Reading an antibody interface on acyl carrier protein, one trial at a time

The target is an acyl carrier protein from Verrucomicrobiaceae; the chain shown may be one domain of it.

Target sequence: MAGFPRLRTDQPMPSASTPTPDRIRDLIDGQLIELSAGFGAEDDLFEAGLDSMAIMQLLLLIEENFGVEIPMGEVTRDNFHTTTAITRLVAEKQTA

The binder is an antibody Fv, a VH paired with a VL, with residues numbered sequentially along each chain. Starting design: VH: QVQLQESGPGLVAPSQSLSITCTVSGFTGNEGKDNWVRQPPGKGLEWLGMIVVLGKTGYNSALKSRLSISKDNSKSQVFLKMNSLHTDDTARYYCARSFNDGILYWGQGTTLTVSS VL: DIVLTQSPASLSASVGETVTITCRASGNIYSRLAWYQQKQGKSPQLLVYSASNLADGVPSRFSGSGSGTQYSLKINSLQPEDFGSYYCQHREGRIFTFGGGTKLEIK

Structure prediction before any mutation:
């Protein structure tokens, strides 16, 4: 029971507050919409089916897992069109 | 400390149903997805299904007609139900929590024997 | 559905040798592949995720590689505690798939 494997990337443990594109992807894929295995950090989430309803659910998951509340005025296509963009926005809100 | 612990009947007759409960503790968030995996004696791992935080499920296509996974978030429990048991369903059953594309936390597993 | 084919199904090797286990996918899995070690009588443990990233606490003698449909797990300088079974695994959406496994026996 002692000692669990941890990710060896710059990603922290699941309860850590550091956002990454892979962590954001994991909140989305299979949960809100389905992403193909080839869907990368710069691919367009709206073309993959991310809609306003999924974004509202994503905001709740982001708050719960990263501790930030994103203002509705910042829910824009430029901020939400890729997992990289979402990651950047979350990180900015954590340091604001 | 993260812990997953399976609890099941141990012995069940053919044609009946299996119910196994996984109790999850030690997590501080709701990130991650809960999986069921089984292993017949002397054989490999077989993924059975998954349930995500919001309740959607995925199942092994070969077993889908017999499987049902559900959860009770208030009790931190995940449930596996499998109908129409055969002796070939004899295996150790694990619950496990995955993050991204990998399974980081595994229970000890519980043995199910399907026998008359 | 993606099918993962591991080879060999079993092998024996001496302490200190280097062994390589392969996993072939039926289609491109874009390096979304994990490797697990299962010692006799124990639960599986994650070794490698995303094809080449070592899980925390895994000895550096383990390494994963590959892309597309062909992936490998390499164990350098085999140790007695490396005896057991090894599995590759892929996830797509809410579906996981395991390879058939490779049983590693130490001479």

None of the binders described here was made or tested; the structures and the effects on binding are all computed predictions.

The first trial combined VH N100D with VL Y30L/Y49R. In the starting design, VH Asn100, in CDR-H3, made a backbone hydrogen bond to target Asp26 and packed against it. VL Tyr30, in CDR-L1, lay on Ala37 and Gly38 of the target, and VL Tyr49, a framework residue, lay on Leu7 and Thr9. The complex formed by the target and the binder bearing these three mutations was predicted to be far looser than with the running best, so the starting design stayed in place. None of the three new side chains could be placed reliably, so their contacts are unknown. One likely contributor is that N100D set a negative charge beside the acidic Asp26.

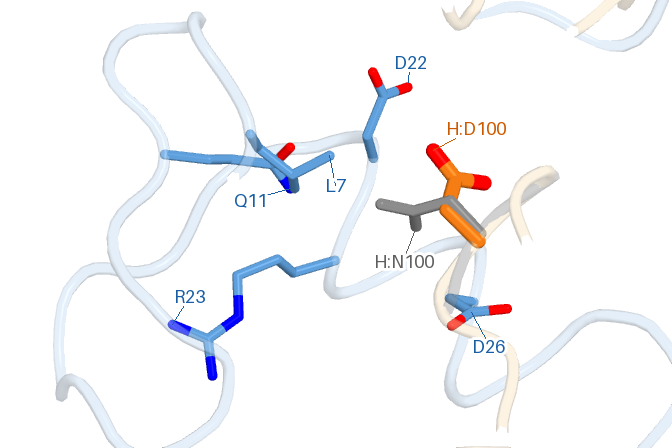
VH N100D laid onto the earlier design's pose, with the old side chain in gray, the new one in orange and target residues Leu7, Gln11, Asp22, Arg23 and Asp26 in blue. Only one of the repeated predictions is pictured each time, with dashes for its possible hydrogen bonds; the description keeps to bonds found in a majority of the models.

The second trial made two mutations in VL, R32G/D56S. Arg32, in CDR-L1, packed against target Arg25 and Ala37 and reached the backbone of Ala37 and Phe39 with side-chain hydrogen bonds, although it sat close to the like charge of Arg25. Asp56, in CDR-L2, formed a salt bridge with target Arg8. In this model, R32G/D56S appeared to leave the binder worse at binding the target, and the running best was unchanged. Gly32 had no steady contact, and Ser56 kept only a backbone-to-backbone hydrogen bond with Leu7. The pose also shifted, and VL Arg91 lost its salt bridge with Asp26. The likely reason is lost charge pairing and hydrogen bonding, since neither new residue carries a charge.

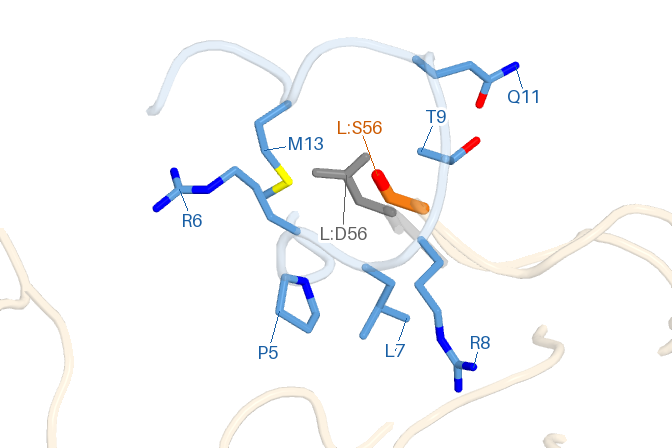
VL D56S beside target residues Pro5, Arg6, Leu7, Arg8 and Thr9.

The third trial returned to VL Arg32, with R32E/A55D. The contacts of Arg32 were those just described; Ala55, in CDR-L2, only brushed target Arg6. In the presence of R32E/A55D, binding to the target was predicted to be greatly diminished, and the running best stood. The binder settled in a different pose. There Glu32 hydrogen-bonded to Thr20 and to the backbone of Asp22, while Asp55 formed salt bridges with Arg6 and Arg8. Those new bridges did not rescue the design, perhaps because Glu32 now lay close to the like charge of Asp22.

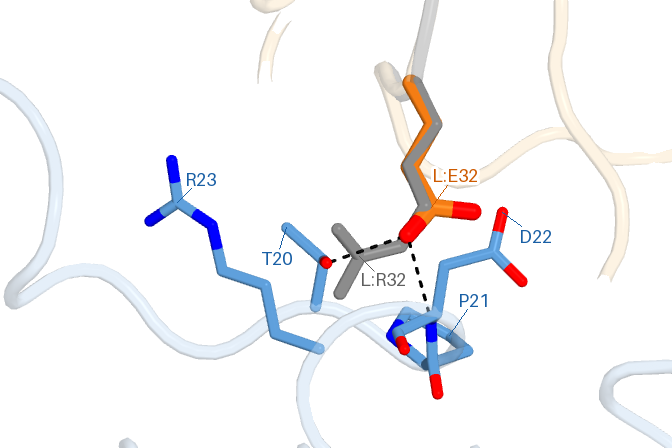
VL R32E, with the old binder laid onto the new pose, near target residues Thr20, Pro21, Asp22 and Arg23.

The fourth trial joined VH F99Y to VL Y30I/R94K. VH Phe99, in CDR-H3, only grazed target Asp26. VL Tyr30 lay on Ala37 and Gly38, and VL Arg94, in CDR-L3, packed on Gly30, hydrogen-bonded to its backbone and formed a salt bridge with Glu34. By the model's reckoning, the variant was a far weaker binder than the running best, which was kept. Tyr99 now packed against Asp26, but Ile30 just touched Ala37, and Lys94 kept the hydrogen bond to Gly30 without the salt bridge. Losing an aromatic contact and a charge pair together probably cost more than Tyr99 returned.

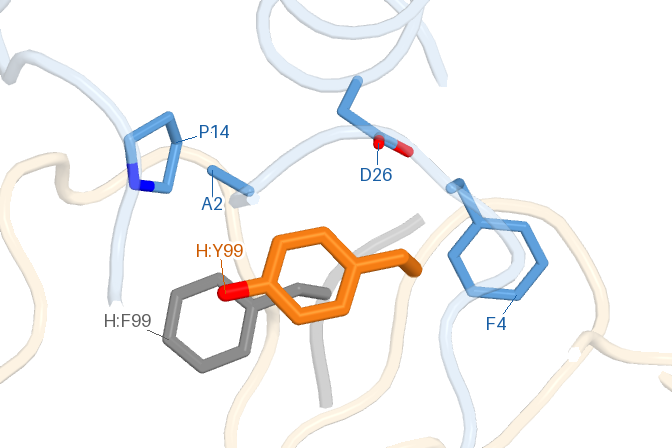
VH F99Y near target residues Phe4, Pro14 and Asp26.

The fifth trial changed VH alone, with T28S/N30G/F99Y. Thr28 had no steady contact with the target. Asn30, in CDR-H1, hydrogen-bonded to target Glu64 and packed against it, and Phe99 grazed Asp26. The complex formed by the target and the binder bearing T28S/N30G/F99Y was predicted to be about as tight as with the running best, so nothing was carried forward. Ser28 was as idle as Thr28. Gly30 made a backbone hydrogen bond to Asn65, and Tyr99 packed on Pro5 and Met13. These new contacts may have offset the loss of the Asn30 side chain.

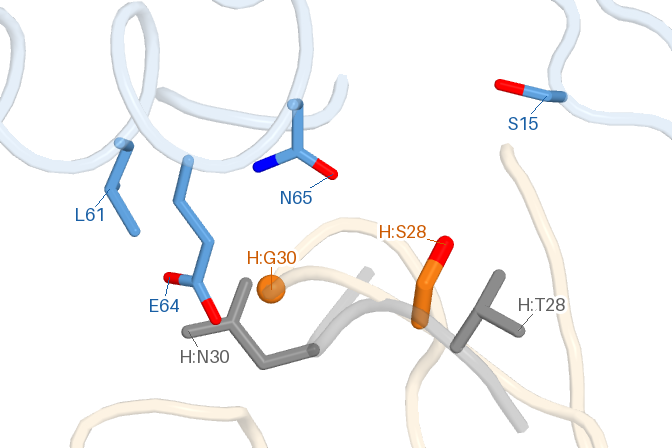
VH T28S and N30G near target residues Ser15, Leu61, Glu64 and Asn65.

The sixth trial replaced two glycines, with VH G102Q and VL G93S. Gly102, in CDR-H3, had no steady contact, and Gly93, in CDR-L3, only skimmed target Asp29 and Glu34. In this model, G102Q with G93S appeared to leave the binder better at binding the target, and both mutations were carried forward as the new running best. Gln102 still had no steady contact, while Ser93 packed against Glu34. A small polar side chain probably suits this acidic spot better than none, though the two mutations were not tested apart.

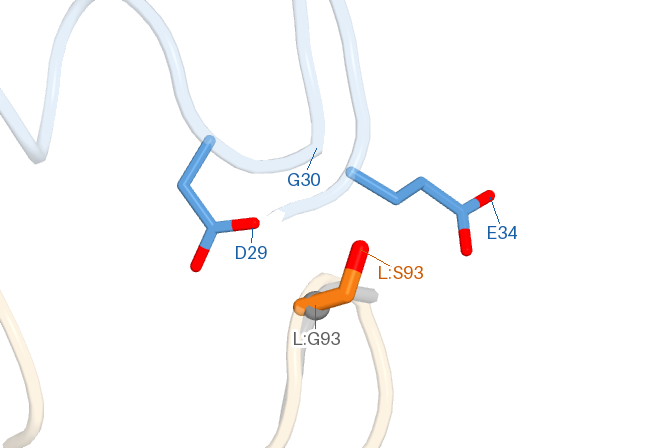
VL G93S near target residues Asp29, Gly30 and Glu34.

The seventh trial combined VH V53F with VL R32L/R91K. Val53, in CDR-H2, packed on target Gln31 and made a backbone hydrogen bond to it. Arg32 had the contacts already described, and Arg91, in CDR-L3, formed salt bridges with Asp26 and Asp29 and hydrogen-bonded to the backbone of Asp29. In the presence of these mutations, predicted binding to the target appeared about unaffected, and the running best was kept. Phe53 retained the backbone hydrogen bond, Leu32 kept only its packing on Ala37, and Lys91 kept the salt bridge with Asp29 but not the one with Asp26. In a shifted pose, VH Asn30 and Lys33 gained hydrogen bonds, to Asn65 and to the backbone of Asp29, which may have balanced the losses.

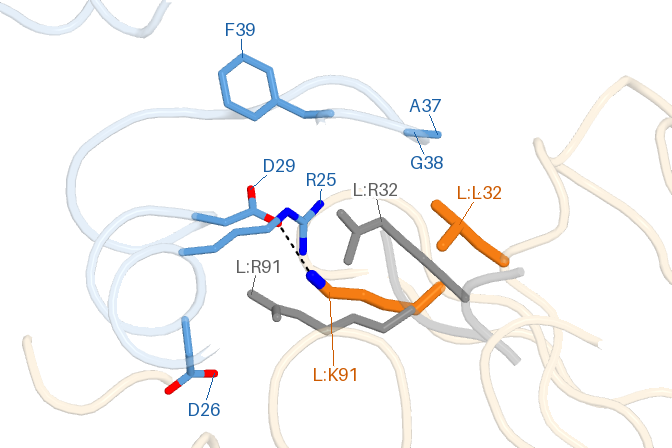
VL R32L and R91K near target residues Arg25, Asp26, Asp29, Ala37 and Phe39.

The eighth trial put VH T28N together with VL S93A/R94K. Thr28 was idle, Ser93 packed on target Glu34, and Arg94 held Gly30 and Glu34 as before. By the model's reckoning, the variant was a weaker binder than the running best, which stayed as it was. Asn28 found no steady contact, and Ala93 still packed on Glu34. Lys94 kept the salt bridge with Glu34 but lost the hydrogen bond to the backbone of Gly30, a loss that probably contributed.

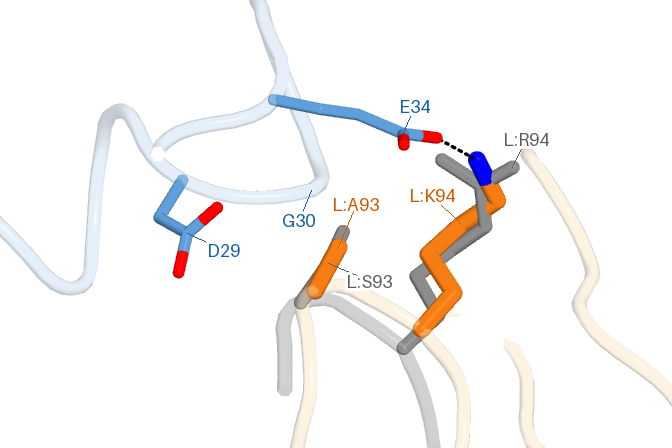
VL S93A and R94K near target residues Asp29, Gly30 and Glu34.

The ninth trial rebuilt part of CDR-H2 with VH V52T/V53Y/K56R. All three old residues met target Gln31: Val52 by packing, Val53 by packing and a backbone hydrogen bond, and Lys56 by packing and a side-chain hydrogen bond to the backbone of Gln31. The complex formed by the target and the binder bearing V52T/V53Y/K56R was predicted to be tighter than with the running best, and all three mutations were carried forward. Thr52 and Arg56 packed on Gln31, and Tyr53 kept the backbone hydrogen bond. These local contacts were no richer than before, so they do not explain the gain. It may have come from the shifted pose, in which VH Asn30 reached Asn65, VH Asn100 packed on Asp22 and VL Glu92 packed on Ala37.

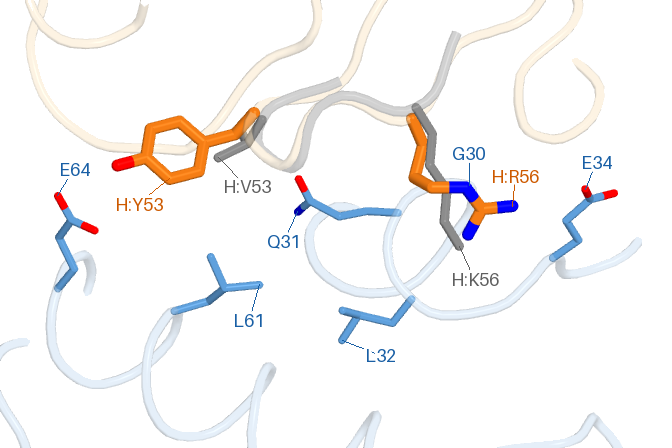
VH V53Y and K56R near target residues Gln31, Leu32, Glu34, Leu61 and Glu64.

The tenth trial made three mutations in VL, I29E/R91T/S93P. Ile29 only brushed target Ala37. Arg91 formed salt bridges with Asp26 and Asp29, and Ser93 now hydrogen-bonded to Asp29 as well as packing on Glu34. In this model, I29E/R91T/S93P appeared to leave the binder worse at binding the target, and the running best was retained. Neither Glu29 nor Thr91 had a steady contact, and Pro93 packed on Glu34 without the hydrogen bond. Uncharged Thr91 cannot pair with the two aspartates, which is a likely part of the loss.

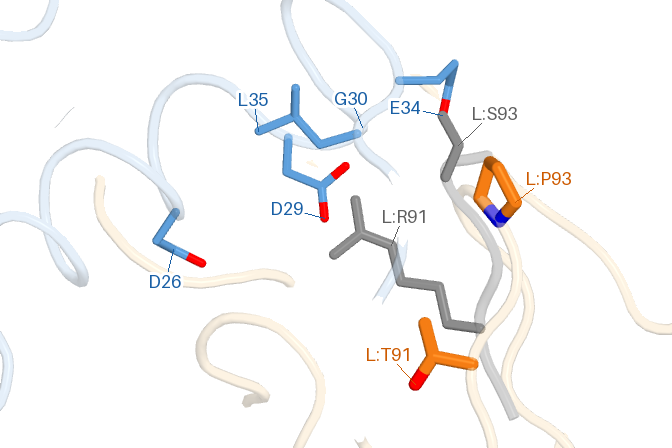
VL R91T and S93P near target residues Asp26, Asp29, Gly30 and Glu34.

The eleventh trial combined VH L54I with VL R91K/S93L. Leu54, in CDR-H2, packed on target Gln31 and made a backbone hydrogen bond to it; Arg91 and Ser93 stood as in the previous trial. In the presence of these mutations, binding to the target was predicted to be greatly diminished, and the running best did not change. Ile54 preserved both contacts of Leu54. Lys91 held only Asp29, and Leu93 packed on Glu34 without a hydrogen bond to Asp29. A greasy side chain between two acidic residues is probably a poor match, though the share of each mutation is unknown.

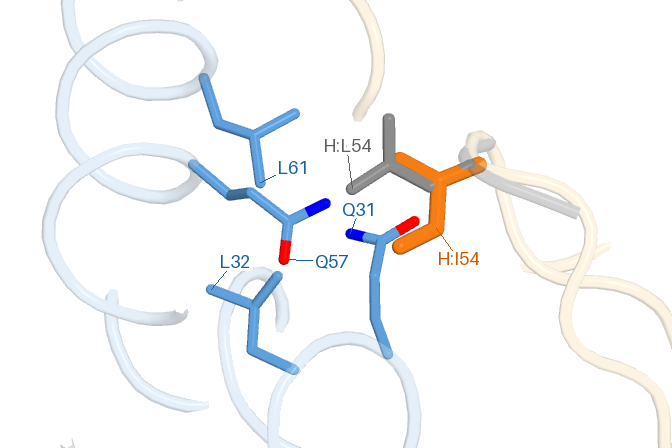
VH L54I near target residues Gln31, Leu32, Gln57 and Leu61.

The twelfth trial reversed two earlier changes, with VH T52V and VL S93G. Thr52 packed on target Gln31, and Ser93 held Asp29 and Glu34. By the model's reckoning, the variant was a weaker binder than the running best, which was kept. Val52 packed on Gln31 just as Thr52 had, whereas Gly93 merely skimmed Asp29 and Gly30. VL Arg91 also lost its salt bridge with Asp26. The missing serine side chain is the likelier cause, because the contact at position 52 was unchanged.

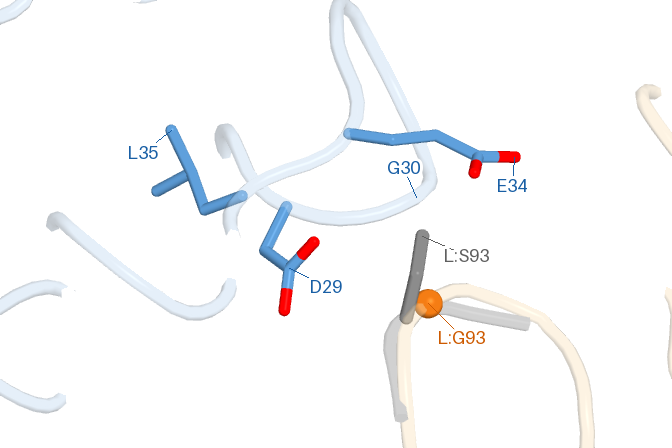
VL S93G near target residues Asp29, Gly30, Glu34 and Leu35.

The thirteenth trial paired VH L104I with VL L54H. Leu104, in CDR-H3, packed on target Pro5, and VL Leu54, in CDR-L2, had no steady contact. The complex formed by the target and the binder bearing L104I and L54H was predicted to be about as tight as with the running best, so neither mutation was adopted. Ile104 still packed on Pro5, and His54 just grazed Arg8. Leucine and isoleucine are similar in size and greasiness, which probably explains the small effect.

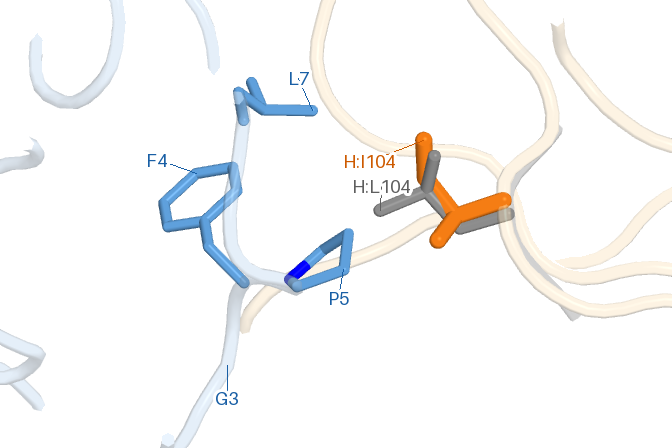
VH L104I near target residues Gly3, Phe4, Pro5 and Leu7.

The fourteenth trial combined VH K33R/L104G with VL S93G. Lys33, in CDR-H1, formed a salt bridge with target Asp26 and hydrogen-bonded to its backbone. Leu104 packed on Pro5, and Ser93 held Asp29 and Glu34. In this model, the three mutations appeared to leave the binder worse at binding the target, and the running best stood. Arg33 kept the contacts of Lys33 and added a hydrogen bond to the backbone of Asp29. Gly104 only brushed Leu7, and Gly93 made only slight contacts. The loss more likely lies with the two glycines, which gave up side-chain contacts, than with Arg33.

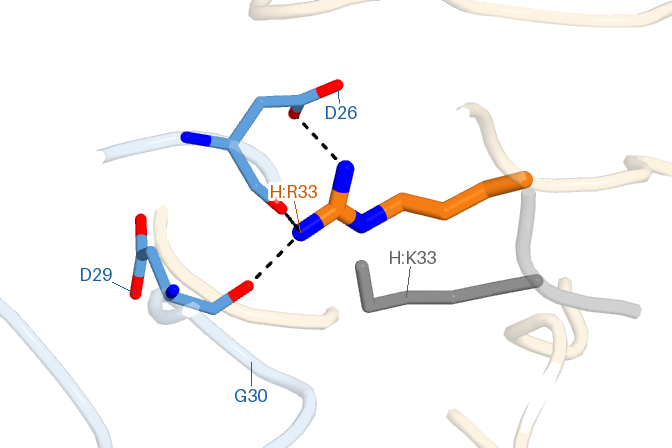
VH K33R near target residues Asp26, Asp29 and Gly30.

The fifteenth trial joined VH K33H to VL R91D. Both old residues were basic and both formed salt bridges with target Asp26; Arg91 also paired with Asp29. In the presence of K33H and R91D, binding to the target was predicted to be greatly diminished, and the running best was unchanged. Neither new side chain could be placed reliably. An aspartate facing two aspartates should be repelled, and histidine is a weaker positive partner than lysine, so lost charge pairing is the probable reason.

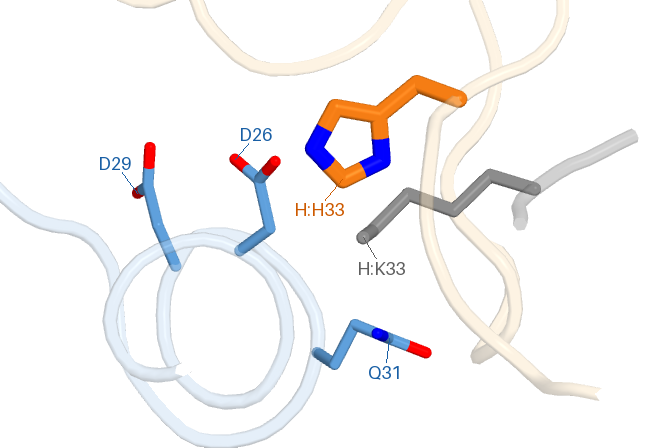
VH K33H near target residues Asp26, Asp29 and Gln31.

The sixteenth trial combined VH Y105R with VL Y49W. Tyr105, in CDR-H3, had no steady contact, and Tyr49 packed on target Leu7. By the model's reckoning, the variant was a weaker binder than the running best, which was retained. Arg105 only grazed Met13, while Trp49 moved to Gln11 and Pro12. VH Phe99, Gln102 and Leu104 also gained packing on Met13 or Pro12, but VH Asn100 lost its packing on Asp22. The contacts do not clearly explain the result; the larger tryptophan may have forced the shift in pose.

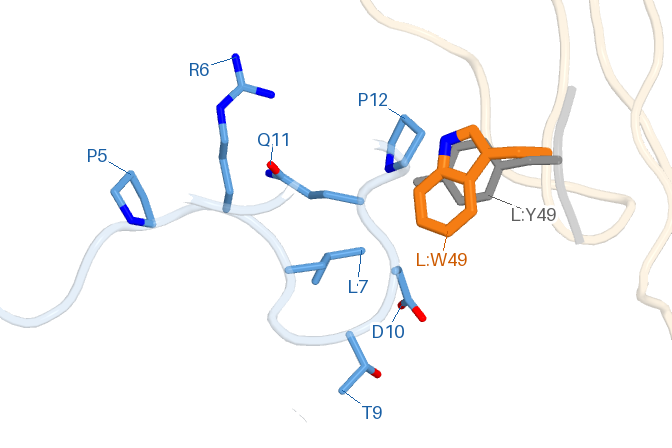
VL Y49W near target residues Leu7, Thr9, Gln11 and Pro12.

The overall best was therefore the design from the ninth trial, carrying VH V52T/V53Y/K56R/G102Q and VL G93S. It was predicted to bind far better than the starting design. Its sequence: VH: QVQLQESGPGLVAPSQSLSITCTVSGFTGNEGKDNWVRQPPGKGLEWLGMITYLGRTGYNSALKSRLSISKDNSKSQVFLKMNSLHTDDTARYYCARSFNDQILYWGQGTTLTVSS VL: DIVLTQSPASLSASVGETVTITCRASGNIYSRLAWYQQKQGKSPQLLVYSASNLADGVPSRFSGSGSGTQYSLKINSLQPEDFGSYYCQHRESRIFTFGGGTKLEIK

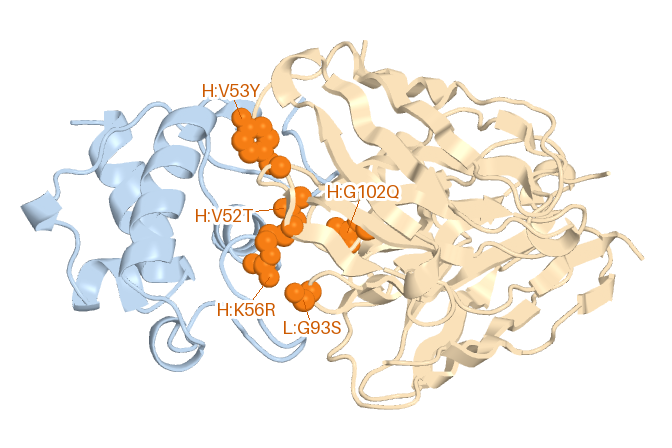
The whole final complex, with the target in pale blue, the binder in pale orange and the side chains that differ from the start as orange spheres.

What this target wants from a binder, as far as the predictions go, is first of all positive charge facing its acidic residues. They favor lysine at VH 33 for Asp26, and arginine at VL 91 for Asp26 and Asp29. Arginine at VL 94 serves Gly30 and Glu34; lysine there appeared only in losing combinations. At VL 91, lysine was tolerated in one combination but not in another, while threonine and aspartate appeared only in losing ones. Serine is favored at VL 93, since glycine, alanine, proline and leucine all accompanied losses there, though always beside other mutations. VL Arg32 looks useful but replaceable: leucine was tolerated in one combination, whereas glycine and glutamate came with losses. Tyrosine is favored at VL 30 and VL 49, and a greasy residue, leucine or isoleucine, at VH 104. In CDR-H2, the threonine, tyrosine and arginine at VH 52, 53 and 56 are favored as a set, with their separate shares unknown. The patterns to avoid are new negative charge near Asp22, Asp26 or Asp29, and glycine where a side chain already makes contact, although VH 30 seemed to tolerate it.